Mutational analysis of a minibinder against a Faecalibacterium Xre family antitoxin

The target was an Xre family protein from Faecalibacterium, the antitoxin component of a toxin-antitoxin system.

Target sequence: MIDRERLNQRVQVSGYKRKYLARAMRMSDSSLRNKLEGKSEFKLSEAQRLSVLLGLSPEEQTRCFWYLK

Starting binder sequence: MTEEEIIKARVDLVAALQAGSREKTQAAMRILMKSPEGKEILANILRSVLADGNPENISLVESLPEARPLIEEVKQ

Computed backbone of the complex, before any changes:
Amino acid sequence: MIDRERLNQRVQVSGYKRKYLARAMRMSDSSLRNKLEGKSEFKLSEAQRLSVLLGLSPEEQTRCFWYLK
Amino acid sequence: MTEEEIIKARVDLVAALQAGSREKTQAAMRILMKSPEGKEILANILRSVLADGNPENISLVESLPEARPLIEEVKQ
């Protein structure tokens, strides 16, 4: 249900290493990979934490996590 | 309903959950339920709320009777 392309682009431009991001998200590397690939659901708290880490605007957060179109 | 209004209602919903406000949660959910696009966003947020498992947030979203069919659909 997430916009994988949009979210992955924001992770890419953030400059964060995937390993560091997983630690900041309090999850394993594989857990974060599965969520970013859409294989498991982001918890609400996780979506909020990632939004803060990536500096997402309210619109960007909505489009990444909860807007299908 | 405009895309901007839908996005604002989504922002208000998450803020209302963070504040623990029943009235603001219901108001934001009612706005989202006015259109098919808003309902899709609400369904996606509900999936995140249920995945999180926070009983206070679940109680807040379940407090709106007209949203119960959508919540049950999301649980499946």

All structures and effects on binding reported here came from computation rather than experiment.

The first mutant carried histidine in place of Ile41, in binder helix 3. Our model estimated that this boosted binding over the starting design. Isoleucine had rested against target Trp66 and Tyr67, whereas histidine lay against Leu68. Binder Arg10 and Asn44 gained hydrogen bonds to the target backbone at Trp66 and Tyr67, respectively, which may have outweighed the loss of binder Glu3's contacts with Tyr67 and of Arg10's bond to target Pro58. This mutant became the best design so far.

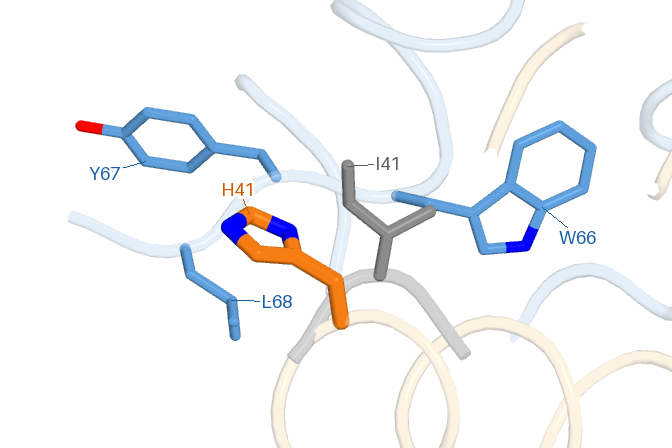
Histidine (orange) in place of binder Ile41 (gray), with target Trp66, Tyr67 and Leu68 in blue. The close-ups each come from a single predicted structure, whose polar contacts are dashed; a bond that most other predictions lack is treated as absent in the text.

With alanine in place of Arg68, in binder helix 5, predicted affinity was essentially unaltered. Neither side chain made lasting contact with the target, and the mutation was not kept.

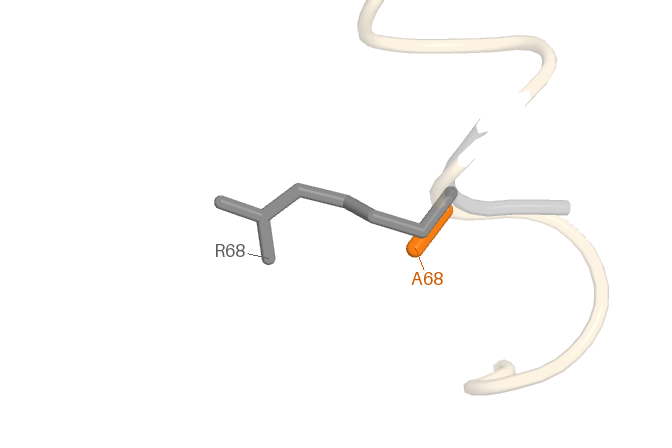
Alanine in place of binder Arg68, with no target residue near enough to draw.

Per the model, glutamate in place of Pro36, in binder helix 3, probably did not alter affinity for the target. Neither residue engaged the target steadily, and a new contact between binder Ala51 and target Lys43 brought no evident benefit. Proline was retained.

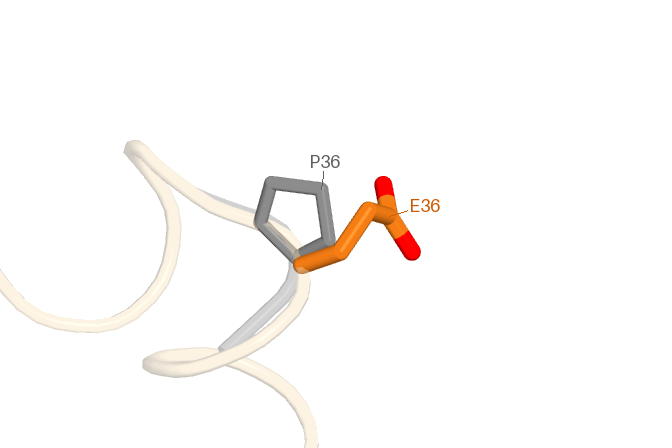
Glutamate in place of binder Pro36, with no target residue in drawing range.

Our model estimated that alanine in place of Ser48, in binder helix 3, greatly diminished binding. Serine had hydrogen-bonded to target Trp66 and the Phe42 backbone, shared a backbone-to-backbone bond with Leu44, and nestled against Leu44 and Trp66. Alanine, which has no hydroxyl, kept only the packing with Trp66, and binder Asn44 also lost its hold on that residue. The serine therefore appeared to anchor a local polar network, and it was retained.

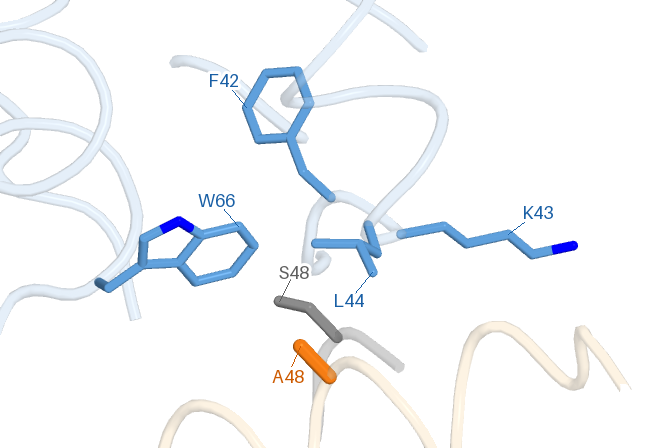
Alanine in place of binder Ser48, with target Phe42, Lys43, Leu44 and Trp66.

With glycine in place of binder His41, predicted affinity improved. Glycine only grazed target Leu68, against which histidine had packed, but binder Arg10 and Glu40 now met that leucine. Binder Ala51 also reached target Lys43, while binder Asn44 lost its Leu68 contact and its bond to the target Trp66 backbone. Removing the side chain may have let the end of the target chain settle against other binder residues. This mutant became the best design so far.

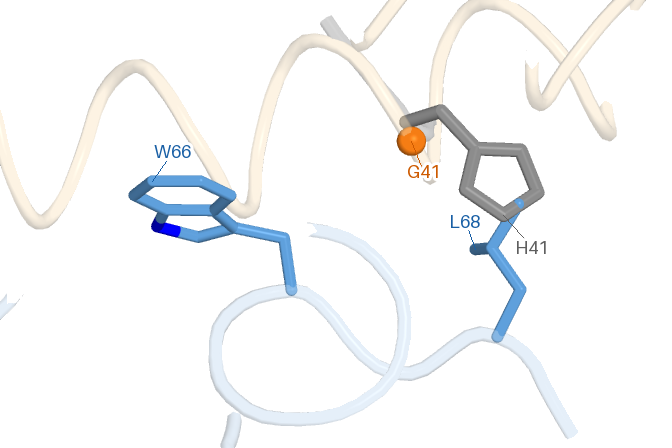
Glycine in place of binder His41, with target Trp66 and Leu68.

The next mutant had arginines in place of both Ile7 and Gln18, in binder helix 1. Per the model, the pair probably lowered affinity sharply. Ile7 had lain against target Glu59 and Arg63, whereas Arg7 brought a positive charge close to Arg63, whose salt bridge with binder Glu3 disappeared. Binder position 18 hydrogen-bonded to target Gln48 both before and after. Repulsion at position 7 was a plausible cause, although the mutations were not tested separately. Neither was kept.

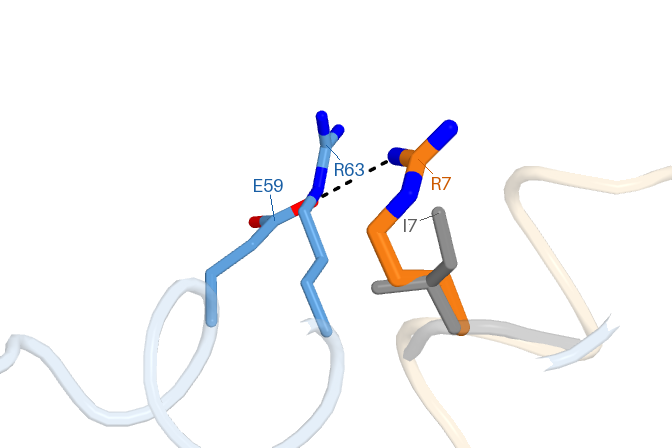
Arginine in place of binder Ile7, with target Glu59 and Arg63.

Our model estimated that asparagine in place of Glu4, in binder helix 1, did not appreciably change binding. In this background neither residue had a persistent target partner, and glutamate stayed.

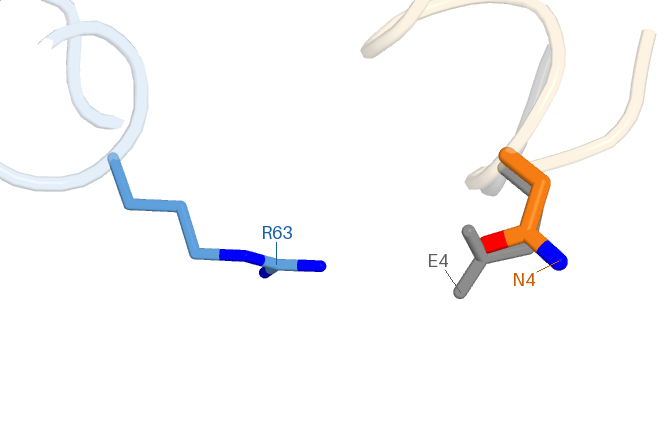
Asparagine in place of binder Glu4, with target Arg63.

With leucine in place of Glu37 and tryptophan in place of Gly41, both in binder helix 3, predicted affinity was severely compromised. Position 37 only brushed target Leu68 in either form. Tryptophan pressed against Leu68, while binder Arg10 lost contact with that leucine and binder Glu3 and Ile7 let go of target Arg63. The bulky ring may have displaced the end of the target chain, though a contribution from Leu37 could not be excluded. Both mutations were dropped.

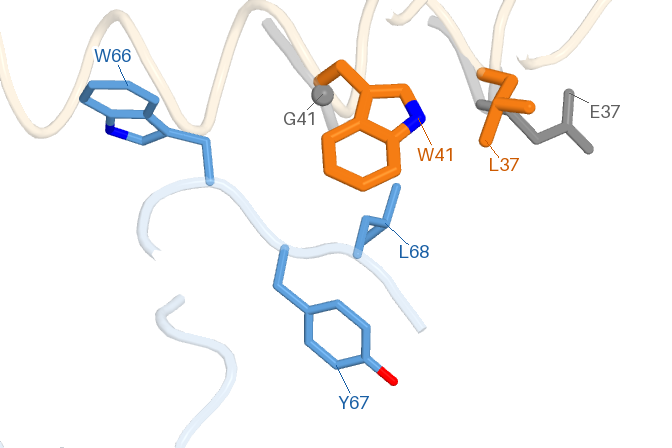
Tryptophan in place of binder Gly41 and leucine in place of Glu37, with target Trp66, Tyr67 and Leu68.

Per the model, lysine in place of Val11 (binder helix 1) together with phenylalanine in place of Ile45 (helix 3) probably lowered affinity by a wide margin. Lysine kept valine's contact with target Pro58, and phenylalanine kept isoleucine's contact with target Trp66 while also reaching Leu44. Binder Glu40 lost its packing with target Leu68, but binder Ile6 gained it. These contacts did not explain the decline or show which mutation caused it. Neither was carried forward.

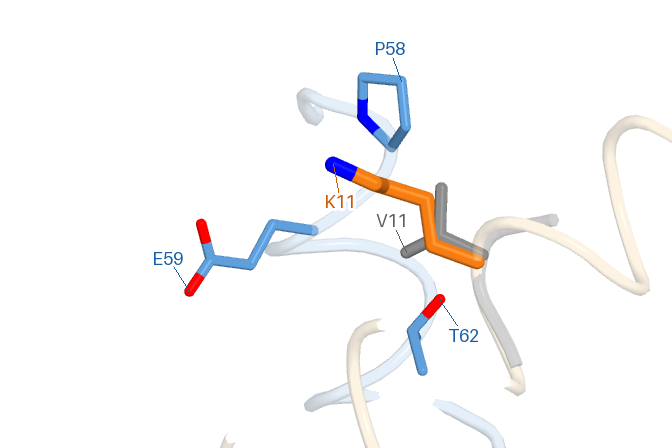
Lysine in place of binder Val11, with target Pro58, Glu59 and Thr62.

Our model estimated that aspartate in place of Glu3, in binder helix 1, left binding about the same. The shorter acid lost the salt bridge to target Arg63 and found no other steady partner, suggesting that this bridge contributed little. The best design so far stood.

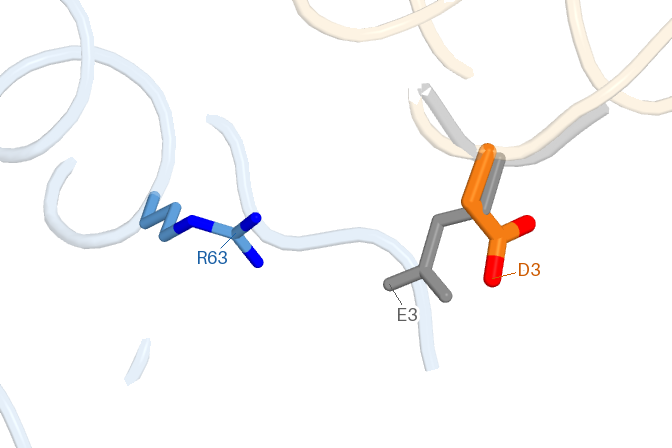
Aspartate in place of binder Glu3, with target Arg63.

With glutamines in place of both Glu3 and Arg10, in binder helix 1, predicted affinity improved. Position 3 traded its salt bridge with target Arg63 for a hydrogen bond to the target Leu68 backbone. Gln10 preserved arginine's packing with target Thr62 and its bond to the Trp66 backbone, but gave up Leu68. Binder Ile6 now lay against that leucine, and binder Glu4 took over the bridge to Arg63. The neutral amides may have suited the backbone groups at this end of the target, although neither could be credited alone. This double mutant became the best design so far.

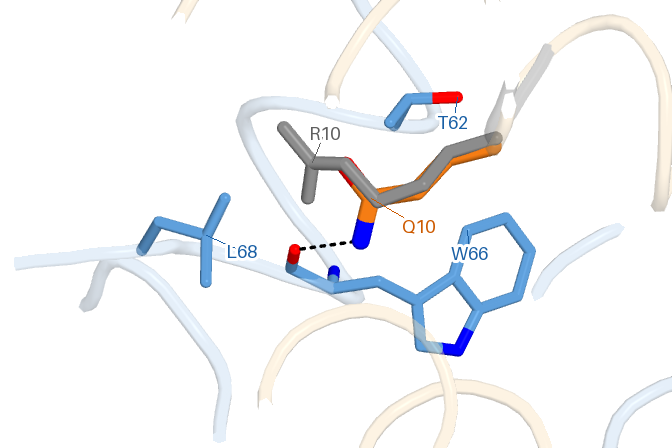
Glutamine in place of binder Arg10, with target Thr62, Trp66 and Leu68.

Per the model, valine in place of Ile6 (binder helix 1) with leucine in place of Asp52 (helix 3) probably lowered affinity greatly. The mutant could not be placed reliably on the target, so its contacts were unknown. Previously, Ile6 had touched target Leu68, while Asp52 had lain along target Lys43, Leu44 and Ser45 and hydrogen-bonded to both the backbone and side chain of Ser45. A leucine side chain cannot make those bonds, which offered a likely but unisolated cause. Both mutations were discarded.

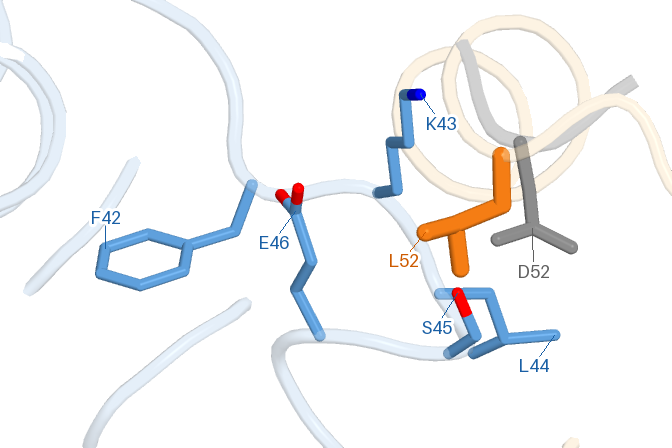
Leucine in place of binder Asp52, overlaid on the earlier design's pose, with target Phe42, Lys43, Leu44, Ser45 and Glu46.

Our model estimated that histidine in place of binder Ser48 strongly diminished binding. Histidine retained the bond to the target Phe42 backbone and the packing with Leu44 and Trp66, but lacked serine's hydrogen bonds to Glu41, Trp66 and the Leu44 backbone. As with alanine, binder Asn44 came away from target Trp66. Together, the two replacements suggested that this site needed both small size and a hydroxyl. Serine again stayed.

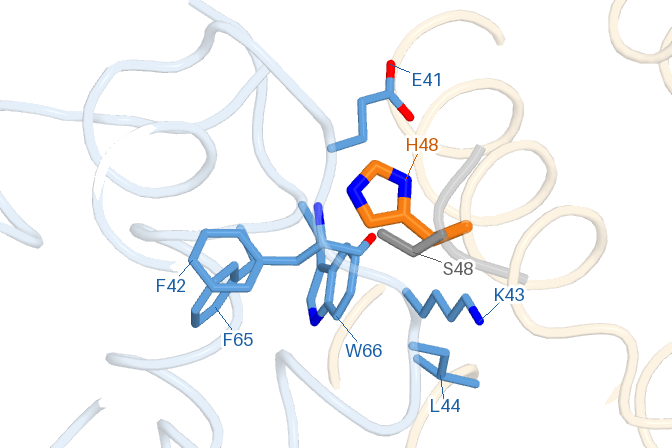
Histidine in place of binder Ser48, with target Glu41, Phe42, Lys43, Leu44, Phe65 and Trp66.

With leucine in place of Gln18, in binder helix 1, predicted affinity was effectively unaltered. Leucine settled against target Gln48, which glutamine only skimmed in this background, but nonpolar contact with a polar residue apparently added little. The mutation was not adopted.

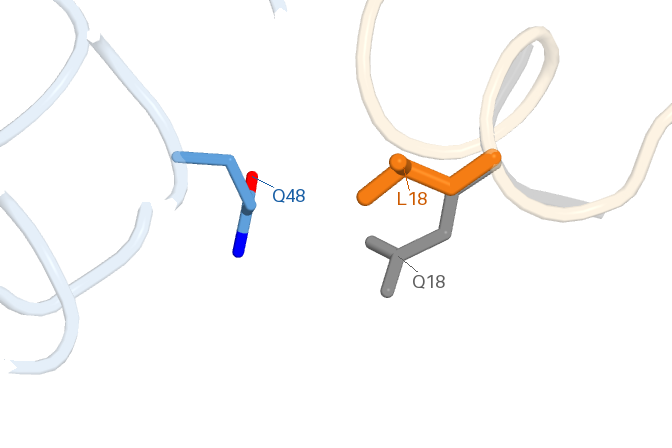
Leucine in place of binder Gln18, with target Gln48.

Per the model, tryptophan in place of binder Ile45 probably lowered affinity for the target. Both residues leaned on target Trp66, but the surroundings shifted. Binder Gln3 and Ile6 picked up target Tyr67, Ile6 left target Leu68, and binder Glu4 lost its bridge to target Arg63. A large ring may have disturbed the fit around Trp66, an inference also consistent with the double mutant containing Phe45. Isoleucine was retained.

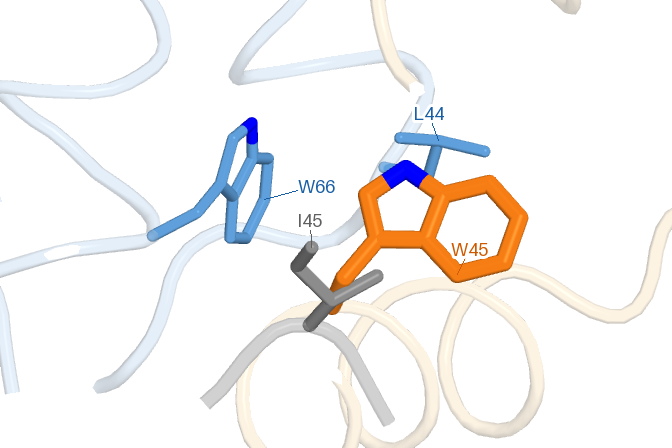
Tryptophan in place of binder Ile45, with target Leu44 and Trp66.

Our model estimated that arginine in place of Glu4 with glutamine in place of Ile7, both in binder helix 1, did not materially change binding. Position 4 lost its salt bridge to target Arg63 but also escaped the like charge of target Glu59, effects that may have cancelled. Gln7 lay against Arg63 as isoleucine had, and binder Val11 gained contact with target Glu59 and Thr62. Neither mutation was kept.

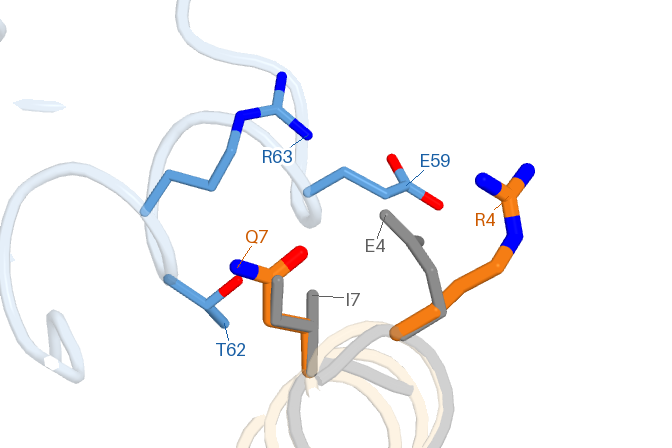
Glutamine in place of binder Ile7 and arginine in place of Glu4, with target Glu59, Thr62 and Arg63.

With asparagine in place of Glu40, in binder helix 3, predicted affinity remained much the same. Only a marginal contact with target Leu68 was lost, and binder Ile7 came to rest against that leucine. The best design so far was unchanged.

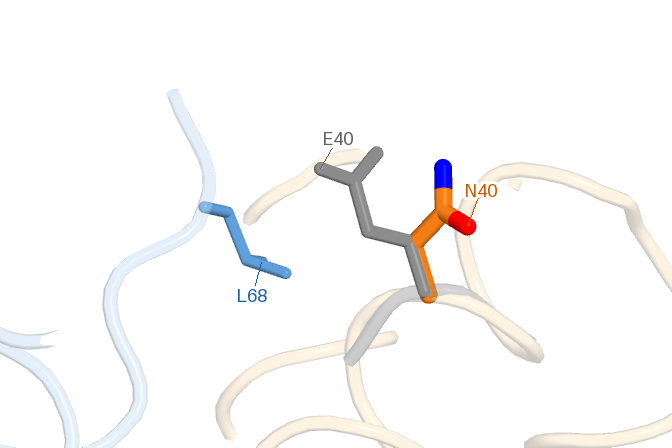
Asparagine in place of binder Glu40, with target Leu68.

Per the model, tyrosine in place of Leu17, in binder helix 1, probably lowered affinity for the target. Tyrosine made fuller contact with target Leu44, which leucine had scarcely reached, so the contacts alone did not account for the loss. The larger, more polar ring may have fitted poorly there. Leucine was retained.

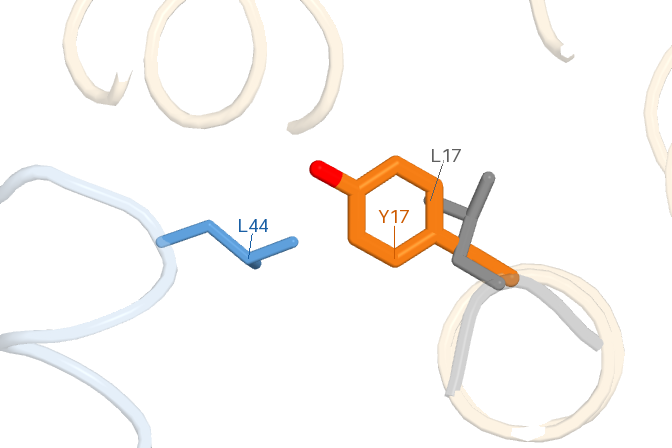
Tyrosine in place of binder Leu17, with target Leu44.

Our model estimated that alanine in place of binder Gly41 did not noticeably change binding. Both residues made only glancing contact with target Leu68, suggesting that there was room for a methyl group but no benefit from it. Glycine stayed.

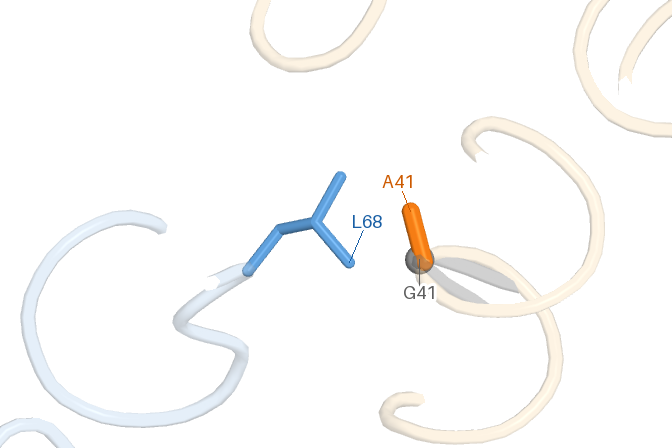
Alanine in place of binder Gly41, with target Leu68.

The best design overall carried glutamines in place of Glu3 and Arg10 and glycine in place of Ile41. It was predicted to bind far better than the starting design, and its interface was modelled with confidence.

Final binder sequence: MTQEEIIKAQVDLVAALQAGSREKTQAAMRILMKSPEGKEGLANILRSVLADGNPENISLVESLPEARPLIEEVKQ

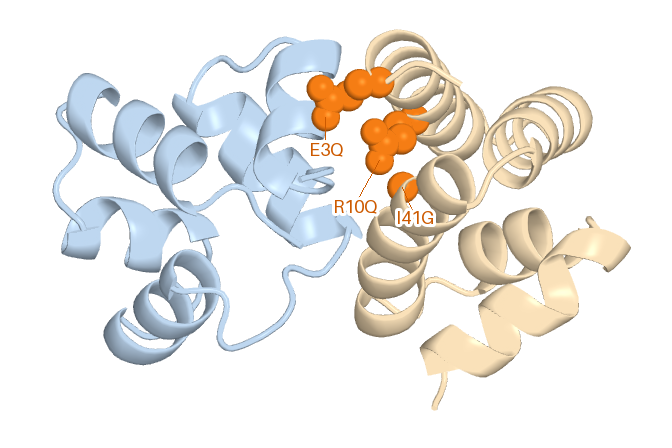
The whole final complex, with the target in pale blue, the binder in pale orange and side chains that differ from the start as orange spheres.

Overall, the predictions favored a binder that gripped target residues 41 to 45 with hydrogen bonds and surrounded target Trp66 with modestly sized side chains. In binder helix 3, the clearest requirement was serine at position 48. Aspartate at 52, bonded to target Ser45, also appeared important, although it was changed only in a double mutant. Isoleucine at 45 was preferred to an aromatic ring beside Trp66, which binder Val14 and Asn44 also contacted, though neither was varied. Position 41 did best with glycine or alanine.

In binder helix 1, the predictions favored glutamines at 3 and 10, as a pair, bonded to the target backbone at Leu68 and Trp66. Binder Ile6, Ile7 and Val11 supplied packing against target Leu68, Arg63 and Pro58, respectively, while salt bridges to Arg63 seemed dispensable. The changes to avoid were replacing Ser48 and placing large rings at binder position 17 or 45. On the weaker evidence of double mutants, the predictions also argued against tryptophan at 41, positive charge at 7 or 11, and a nonpolar residue at 52.